Engineer: This site on a DUF6883 domain-containing protein from Planctomycetota asks an antibody to handle several basic side chains, an acidic loop and an exposed phenylalanine all at once.

The target sequence is: MPIPDAERAVVDDAKVRDYLLNLGHPDGGSKAIWFHSLGYTRDDWHYLAADLLAIAMNCDGFDTETTRFGVKYKASGSVGRPNHYPGLVRTVWIVEDNDPPRLVTAYPDDKQ

The starting Fv is: VH: QITLKESGPTLVKPTQTLTLTCTVSGFSLTERMVHWIRQPPGKALEWLGVILYDGDTGYNAAFMSRLTITKDNSKNQVVLTMNNMDPVDTATYYCARLSQSEPGLVYWGQGTLVTVSS VL: DIQMTQSPSSLSASVGDRVTITCKASQDIEYDLAWYQQKPGKAPKLLIYDAVMRATGVPDRFSGSGYGTDFTFTISSLQPEDIATYFCQQMYDDTVTFGQGTKLEIK

Backbone model:
């Protein structure tokens, strides 16, 4: 069951290029190491962006957290480049002001 | 171009009711929430409350007994009403809006200083 | 309500220094933290959103890190124009709470 309104979901270029795939980010470097191990590179950041969007569209269910300001959706899916073992990724999306879901973060889903 | 501008009285006597208007441009109040925040001189920012796109409101518990936020979508106006003003309510009052892509308060009015004195 | 405890309340540093400011949340707020710069007489300017992302047009020397309850804001090499008060802000639950601010001065 896809995330509500998933066909409008947005992954900001800066989130992927400057955080998730940026080995030099003070907080995000360990995530970048992990995504690089799945075959993603900063120069080809758009492949990861597309694969994260695909999680919102194709996930088999999601968790929901609602506040006055919006709704968070948390969904997992498998990602990876050709000729690499795939990894399970947990994604966090937020909807505010009836806007499209926006990617907040992504990280390895340790549940396998 | 997204703008917000606060207007209303700059001097209020103790016990009086303050009414401030935030006039918005470049977006629809039917699609965006608007926050009210104040800052006493030399002190921290204090969130007062919010009015959502659908007209629902949320208030800081410290102010909710005397605070009302309303809006008129067709006039692009959000109105703050605060009863029983006291000298400690002297502050610069801002209206502000979240950015769509960078979820923080990006769009602020210039602020209006409201002085409460006898 | 979620309380944000910011430290230090004031800081004096030299041009070129690395500056670190912290915020601690009274409960887990995940990544729902922003950092603002405020100069006298001006409205705050957003620097960092989602705890870790620089806002558009913000120089590379500004960064944010943290998750959950403990958050750090860093200026890697202090510049004269960075003299300001810095605030953290949470929006995790049904309320908005600001840190009390850190006044940054050049020695």
């Amino acid at each position: 069951m896809p995330i509500p309104d998933a066909e409008r979901a947005v992954v900001d270029d800066a989130k992927v290029r400057d955080y998730l795939l940026n080995l030099g980010h003070p907080d995000g470097g360990s995530k970048a190491i992990w995504f690089h191990s799945l075959g993603y590179t900063r120069d080809d950041w758009h492949y990861l962006a597309a694969d994260l969007l695909a999680i919102a569209m194709n996930c088999d269910g999601f968790d929901t957290e609602t506040t006055r300001f919006g709704v968070k959706y948390k969904a997992s899916g498998s990602v990876g480049r050709p000729n690499h073992y795939p990894g399970l990724v947990r994604t966090v999306w937020i909807v505010e002001d009836n806007d499209p879901p926006r990617l907040v973060t992504a990280y390895p889903d340790d549940k396998q | 171009q997204i703008t917000l501008k606060e207007s209303g009285p700059t001097l209020v006597k103790p016990t009086q009711t303050l009414t401030l208007t935030c006039t918005v441009s470049g977006f629809s109040l039917t699609e965006r929430m608007v926050h009210w925040i104040r800052q006493p001189p030399g002190k921290a920012l204090e969130w007062l409350g919010v009015i959502l796109y659908d007209g629902d409101t949320g208030y800081n518990a410290a102010f909710m007994s005397r605070l009302t936020i309303t809006k008129d979508n067709s006039k692009n106006q959000v109105v703050l009403t605060m009863n029983n003003m006291d000298p400690v309510d002297t502050a610069t009052y801002y209206c502000a809006r979240l950015s769509q892509s960078e979820p923080g308060l990006v769009y602020w009015g210039q602020g209006t200083l409201v002085t409460v004195s006898s | 309500d979620i309380q944000m405890t910011q430290s230090p309340s004031s800081l004096s540093a030299s041009v070129g220094d690395r500056v670190t400011i912290t915020c601690k949340a009274s409960q887990d707020i995940e990544y729902d933290l922003a950092w603002y710069q405020q100069k006298p007489g001006k409205a705050p300017k957003l620097l960092i959103y989602d705890a870790v992302m620089r806002a558009t047009g913000v120089p590379d020397r500004f960064s944010g890190s943290g998750y959950g309850t403990d958050f750090t804001f860093t200026i890697s090499s202090l510049q004269p124009e960075d003299i300001a008060t810095y605030f953290c802000q949470q929006m995790y639950d049904d309320t908005v709470t600001f840190g009390q601010g850190t006044k940054l001065e050049i020695k």

Analyst: Every structure and verdict on binding here comes from prediction, with nothing measured. Numbering runs sequentially along each chain, and residues without a heavy-chain or light-chain label belong to the target.

Engineer: The first round makes light-chain Y31F and D32G. The tyrosine hydrogen-bonds to K31 and rests against T105, while the aspartate pairs with K72. What happens?

Analyst: The pair is predicted to impair binding. Phenylalanine keeps the T105 contact, but both polar links disappear, probably outweighing a new hydrogen bond from light-chain Y92 to E65.

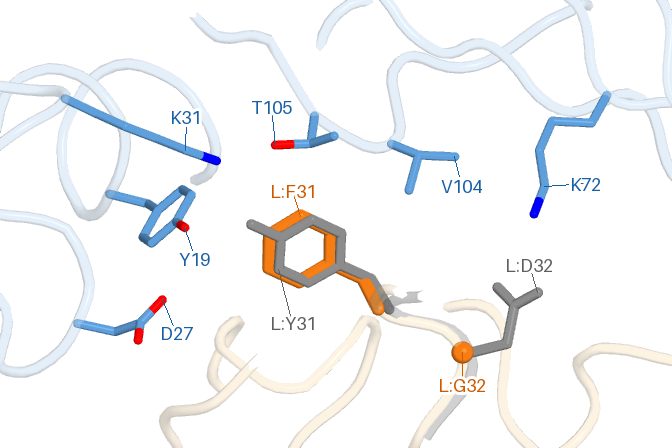
Light-chain Y31F and D32G near K31, K72 and T105, with old side chains gray, new ones orange and target residues blue. The close-ups each come from a single predicted structure, whose polar contacts are dashed; the description keeps to bonds found in a majority of the models.

Engineer: What about heavy-chain L98H with light-chain M53W? The leucine grazes E96, and the methionine lies against helical A14, K15 and Y19.

Analyst: That variant is far less likely to bind, by the model. Histidine finds no lasting partner. Tryptophan keeps the methionine's neighbours, but nearby hydrogen bonds to D12 and H25 vanish, suggesting that its bulk disturbs the fit.

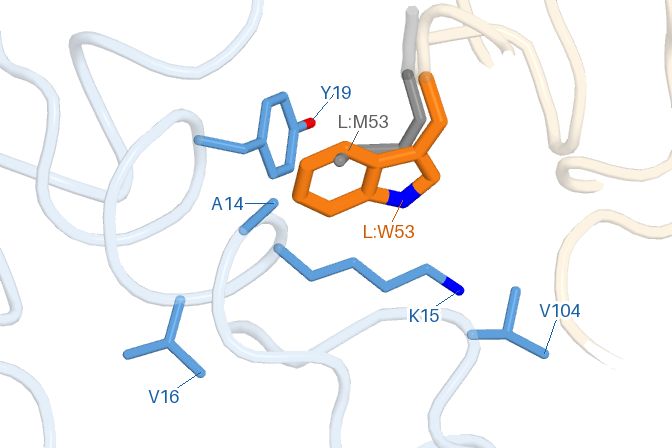
Light-chain M53W beside target A14, K15 and Y19.

Engineer: Next come heavy-chain R32L and light-chain V52I. The arginine forms a salt bridge with D99. The valine sits among Y19, H25 and D27, its backbone hydrogen-bonded to H25.

Analyst: Together they are expected to reduce affinity sharply. Leucine meets D97 but cannot replace the salt bridge, and isoleucine loses H25. Either loss could be responsible.

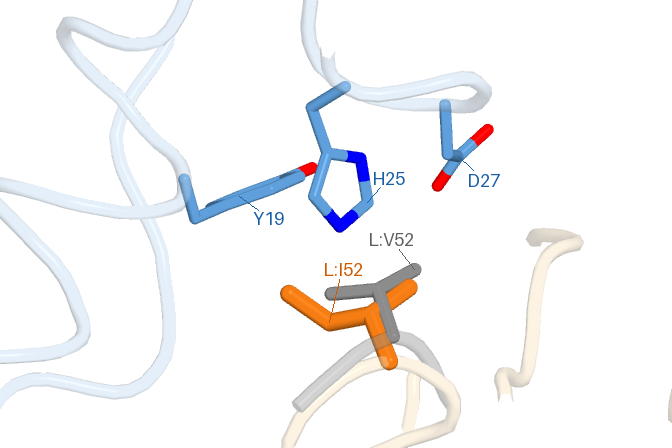
Light-chain V52I with target Y19, H25 and D27.

Engineer: Suppose heavy-chain R32H changes that D99 partner while light-chain M53W changes the methionine on the helix?

Analyst: This is predicted to be very harmful. No reliable bound arrangement emerges, so contacts cannot explain it. Histidine is mostly neutral, and tryptophan now features in two poor variants, but neither mutation is isolated.

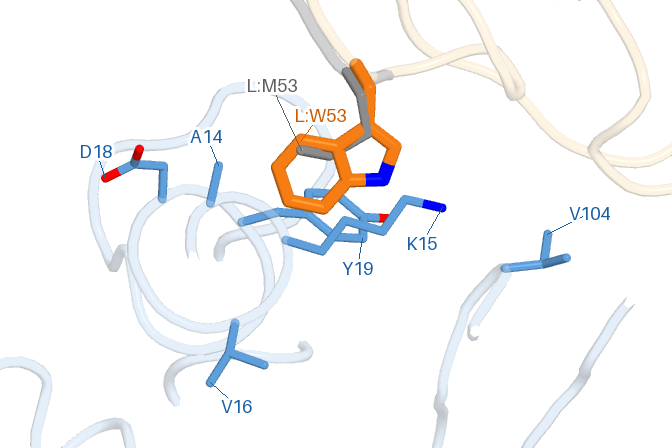
Light-chain M53W near target K15, D18 and Y19.

Engineer: How do heavy-chain Y53R and Q100S fare? The tyrosine leans on D97 and N98, the glutamine on D99.

Analyst: They are predicted to improve binding, and both enter the parent sequence. Arginine keeps the packing while adding a salt bridge to D97 and a hydrogen bond to N98. Serine only brushes D99 and R102. Positive charge plausibly suits this acidic loop, though the serine may contribute.

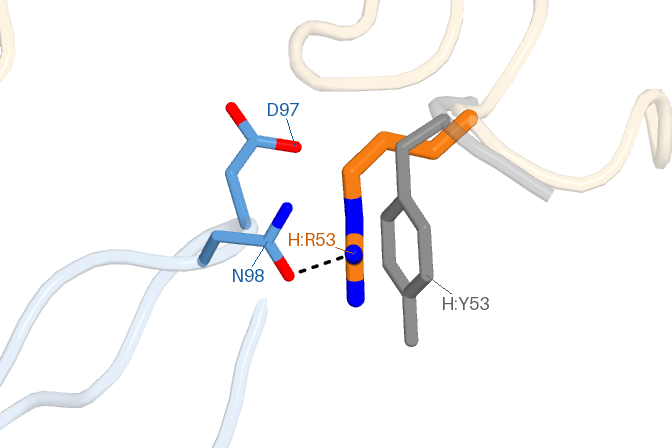
Heavy-chain Y53R beside target D97 and N98.

Engineer: And heavy-chain S101T with light-chain D93L? The serine skims R102, and the aspartate skims T67 and F69.

Analyst: These are predicted to be harmless but bring no gain, so the parent sequence stays. Threonine remains marginal. Leucine reaches E65 and T67 and bonds backbone to backbone with R68, perhaps offset by heavy-chain packing lost at F69 and N98.

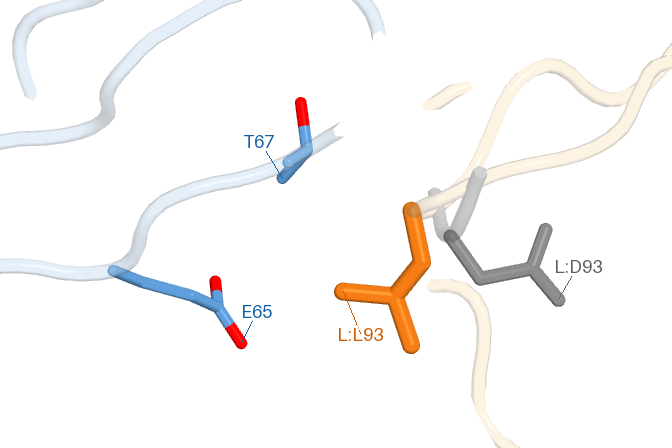
Light-chain D93L near target E65 and T67.

Engineer: Now take light-chain D50G and V52Y, in CDR-L2. The aspartate bridges K15 and R102, and the valine contacts Y19, H25 and D27.

Analyst: By the model, this design is much less likely to bind, and its placement is uncertain. Removing two salt bridges and crowding the valine's niche are both plausible causes.

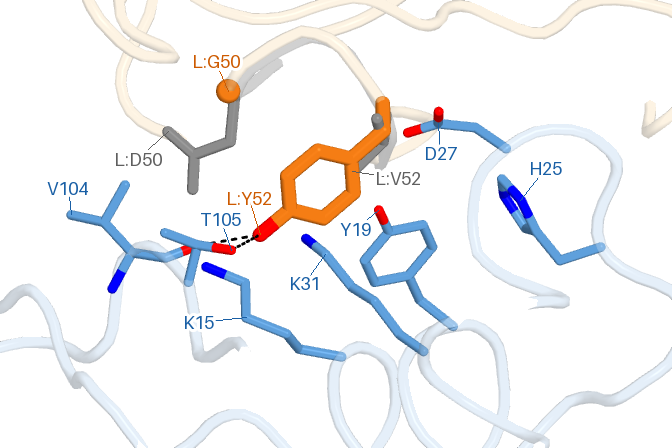
Light-chain D50G and V52Y with target K15, Y19, H25 and D27.

Engineer: What follows from heavy-chain R53Q and light-chain T95V? The arginine engages D97 and N98, while the threonine lightly touches R68 and F69.

Analyst: The combination is expected to reduce affinity. Glutamine hydrogen-bonds to D97 but gives up the salt bridge and N98. Valine is as peripheral as threonine, so losing the arginine is the likelier cause.

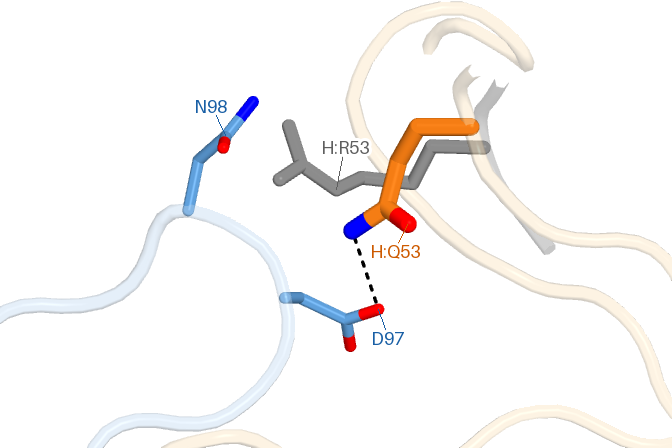
Heavy-chain R53Q beside target D97 and N98.

Engineer: Heavy-chain R53D replaces the same partner of D97 and N98, and light-chain Y49Q replaces a framework tyrosine hydrogen-bonded to D12. What is the outcome?

Analyst: They are predicted to impair binding severely. Aspartate scarcely reaches N98, and glutamine holds no stable contact. The acidic loop probably repels the new carboxylate, with the missing D12 bond perhaps adding to the cost.

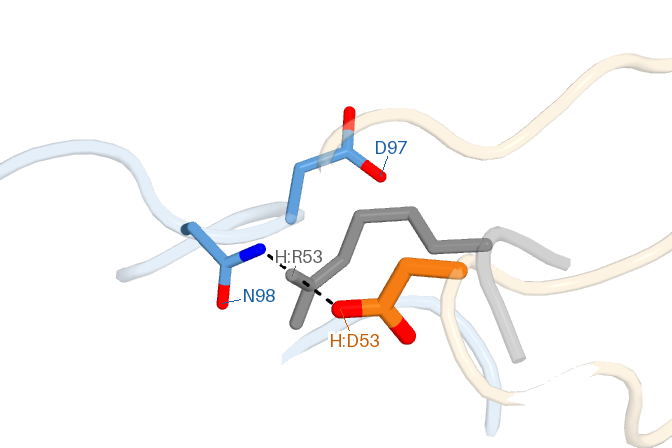
Heavy-chain R53D near target D97 and N98.

Engineer: Consider light-chain E30R with D50G. The glutamate pairs with K72 and K74 but lies near the like-charged E65. The aspartate pairs with K15 and R102.

Analyst: This round is predicted to be strongly harmful, with no trustworthy complex to inspect. Presumably, any relief near E65 cannot repay stripping these basic residues of acidic partners.

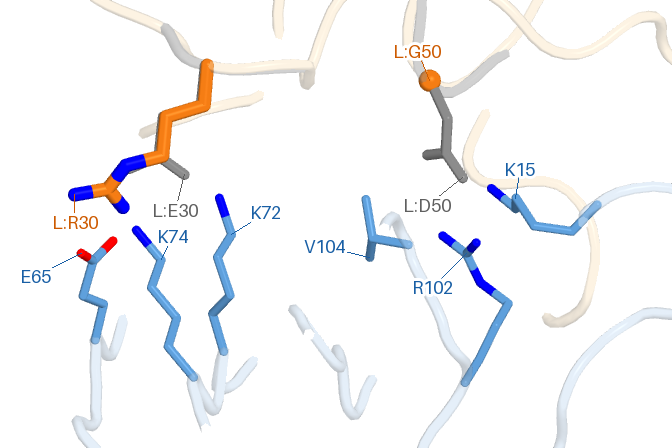
Light-chain E30R and D50G, overlaid on the earlier design's pose, with target K15, E65, K72, K74 and R102.

Engineer: What of heavy-chain T57H and light-chain V52L? The threonine grazes R68, and the valine is the one among Y19, H25 and D27.

Analyst: They are expected to reduce affinity greatly. Histidine still only grazes R68, whereas leucine keeps just Y19, which light-chain M53 loses. The valine's space seems too tight for larger residues, although each substitution there comes with another mutation.

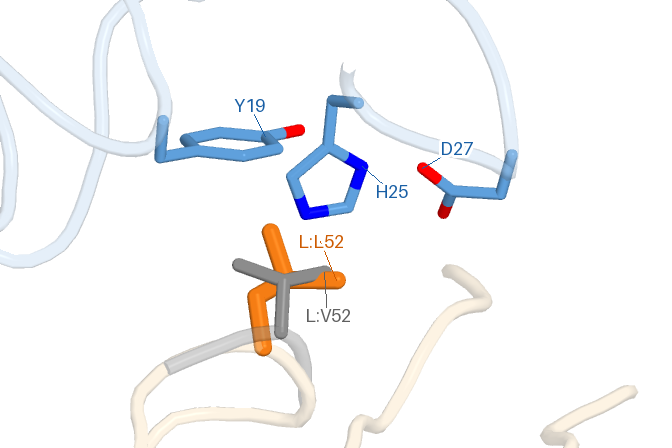
Light-chain V52L with target Y19, H25 and D27.

Engineer: Then come heavy-chain L52D and light-chain D93T. The leucine rests on R68, and the aspartate has only glancing contact with T67 and F69.

Analyst: The pair is predicted to be helpful and joins the parent sequence. Neither new side chain makes much contact. The heavy-chain T57 backbone gains a hydrogen bond to R68 and light-chain D94 meets T67, while some F69 packing and a backbone bond to D97 go. This mixed exchange does not clearly explain the gain.

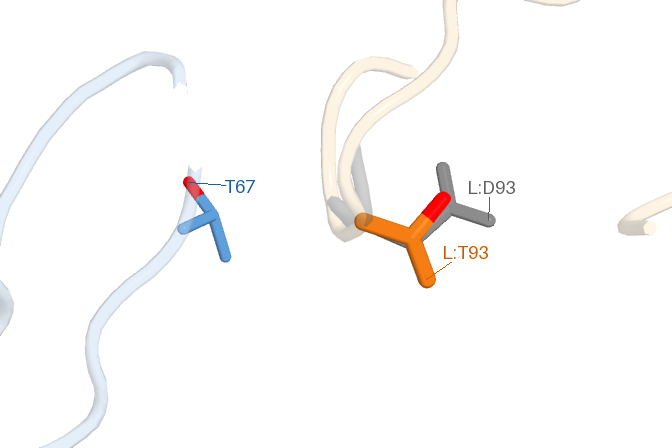
Light-chain D93T beside target T67.

Engineer: How about heavy-chain R32K and P103G? The arginine now bridges both D97 and D99, and the proline lies against R102.

Analyst: These are expected to enhance affinity, and both are carried forward. Lysine keeps the D99 bridge and lies along D97, while glycine hardly meets R102. Heavy-chain M33 regains its backbone bond to D97, heavy-chain W47 returns to F69, and heavy-chain S100 hydrogen-bonds to D99, although the light chain loses its H25 bond and some Y19 packing. A shorter cation or a more flexible CDR-H3 may let the heavy chain settle better.

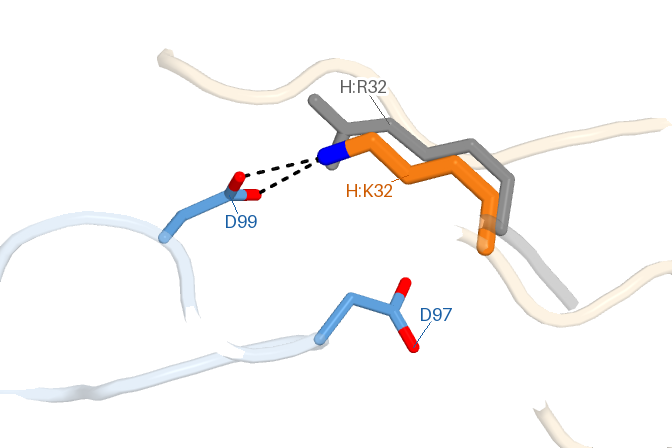
Heavy-chain R32K near target D97 and D99.

Engineer: Heavy-chain S100Y changes that serine bonded to D99, and light-chain E30Y changes the partner of K72 and K74. What results?

Analyst: The variant is far less likely to bind, by the model. The heavy-chain tyrosine trades the hydrogen bond for packing against D99 and P100, and the light-chain tyrosine finds no steady partner. Lost polar links probably outweigh new contacts at Y19 and E65.

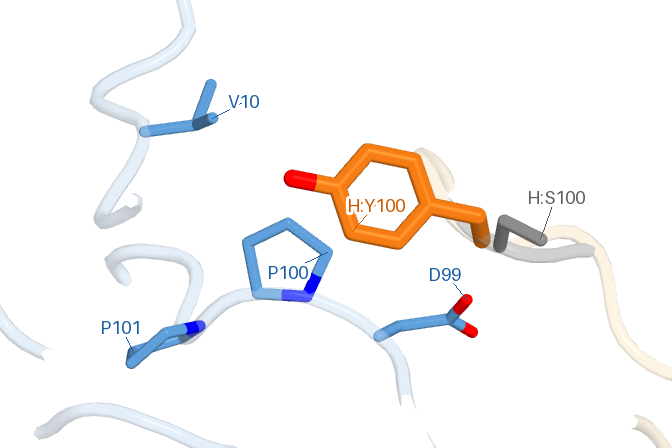
Heavy-chain S100Y with target D99, P100 and P101.

Engineer: And heavy-chain R53K with light-chain T93G? Here the arginine lies against D97 and N98, hydrogen-bonding to the latter, while the threonine brushes T67 and F69.

Analyst: They are predicted to be harmless, without benefit, so neither is kept. Lysine retains the packing but loses the hydrogen bond. Glycine's backbone bonds to T67, and the H25 bond and Y19 packing return. Either cation may suit the acidic loop, or these changes may cancel.

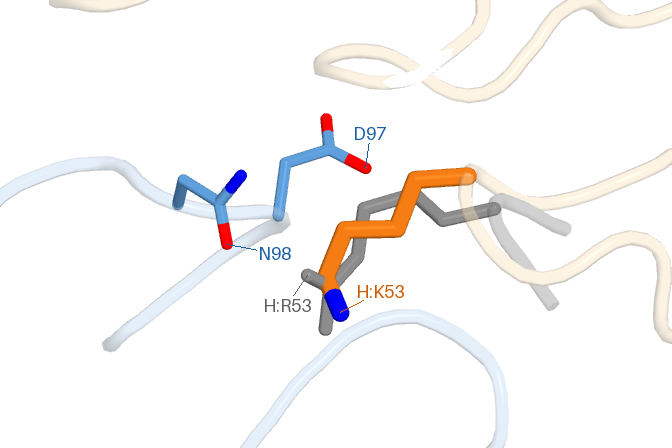
Heavy-chain R53K beside target D97 and N98.

Engineer: Which design is best overall?

Analyst: The one carrying heavy-chain R32K, L52D, Y53R, Q100S and P103G with light-chain D93T. By the model, it is far more likely to bind than the start, and its interface is confidently predicted.

Its sequence is: VH: QITLKESGPTLVKPTQTLTLTCTVSGFSLTEKMVHWIRQPPGKALEWLGVIDRDGDTGYNAAFMSRLTITKDNSKNQVVLTMNNMDPVDTATYYCARLSSSEGGLVYWGQGTLVTVSS VL: DIQMTQSPSSLSASVGDRVTITCKASQDIEYDLAWYQQKPGKAPKLLIYDAVMRATGVPDRFSGSGYGTDFTFTISSLQPEDIATYFCQQMYTDTVTFGQGTKLEIK

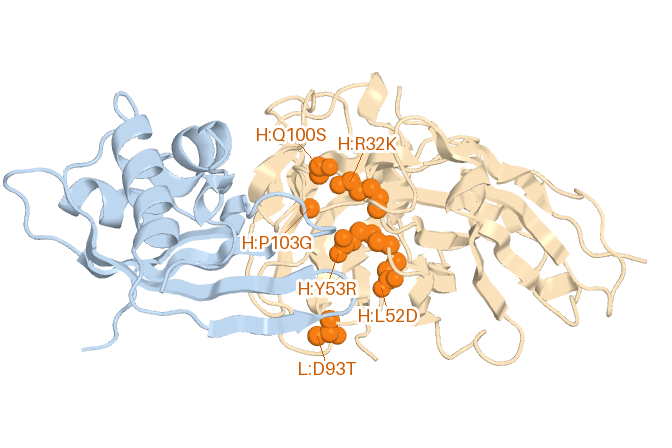
The final complex, with the target pale blue, the binder pale orange and side chains that differ from the start as orange spheres.

Engineer: So what does this target want from a binder?

Analyst: The predictions favor matching charge patch by patch, though paired mutations make each positional preference an inference. The D97 to D99 loop suits cations at heavy-chain 32 and 53, with a small polar residue at heavy-chain 100. The basic residues suit carboxylates: light-chain E30 and D32 for the patch around K72 and K74, and light-chain D50 for K15 and R102.

F69 is cradled by heavy-chain M33, H35 and W47 and light-chain M91 and V96, a largely nonpolar set that no round varies. Light-chain Y31 and Y49 supply hydrogen bonds, while compact light-chain V52 and flexible light-chain M53 fit beside the helix. The predictions argue against enlarging those two, removing the light-chain carboxylates that form salt bridges, or putting neutral or acidic residues in place of the two heavy-chain cations.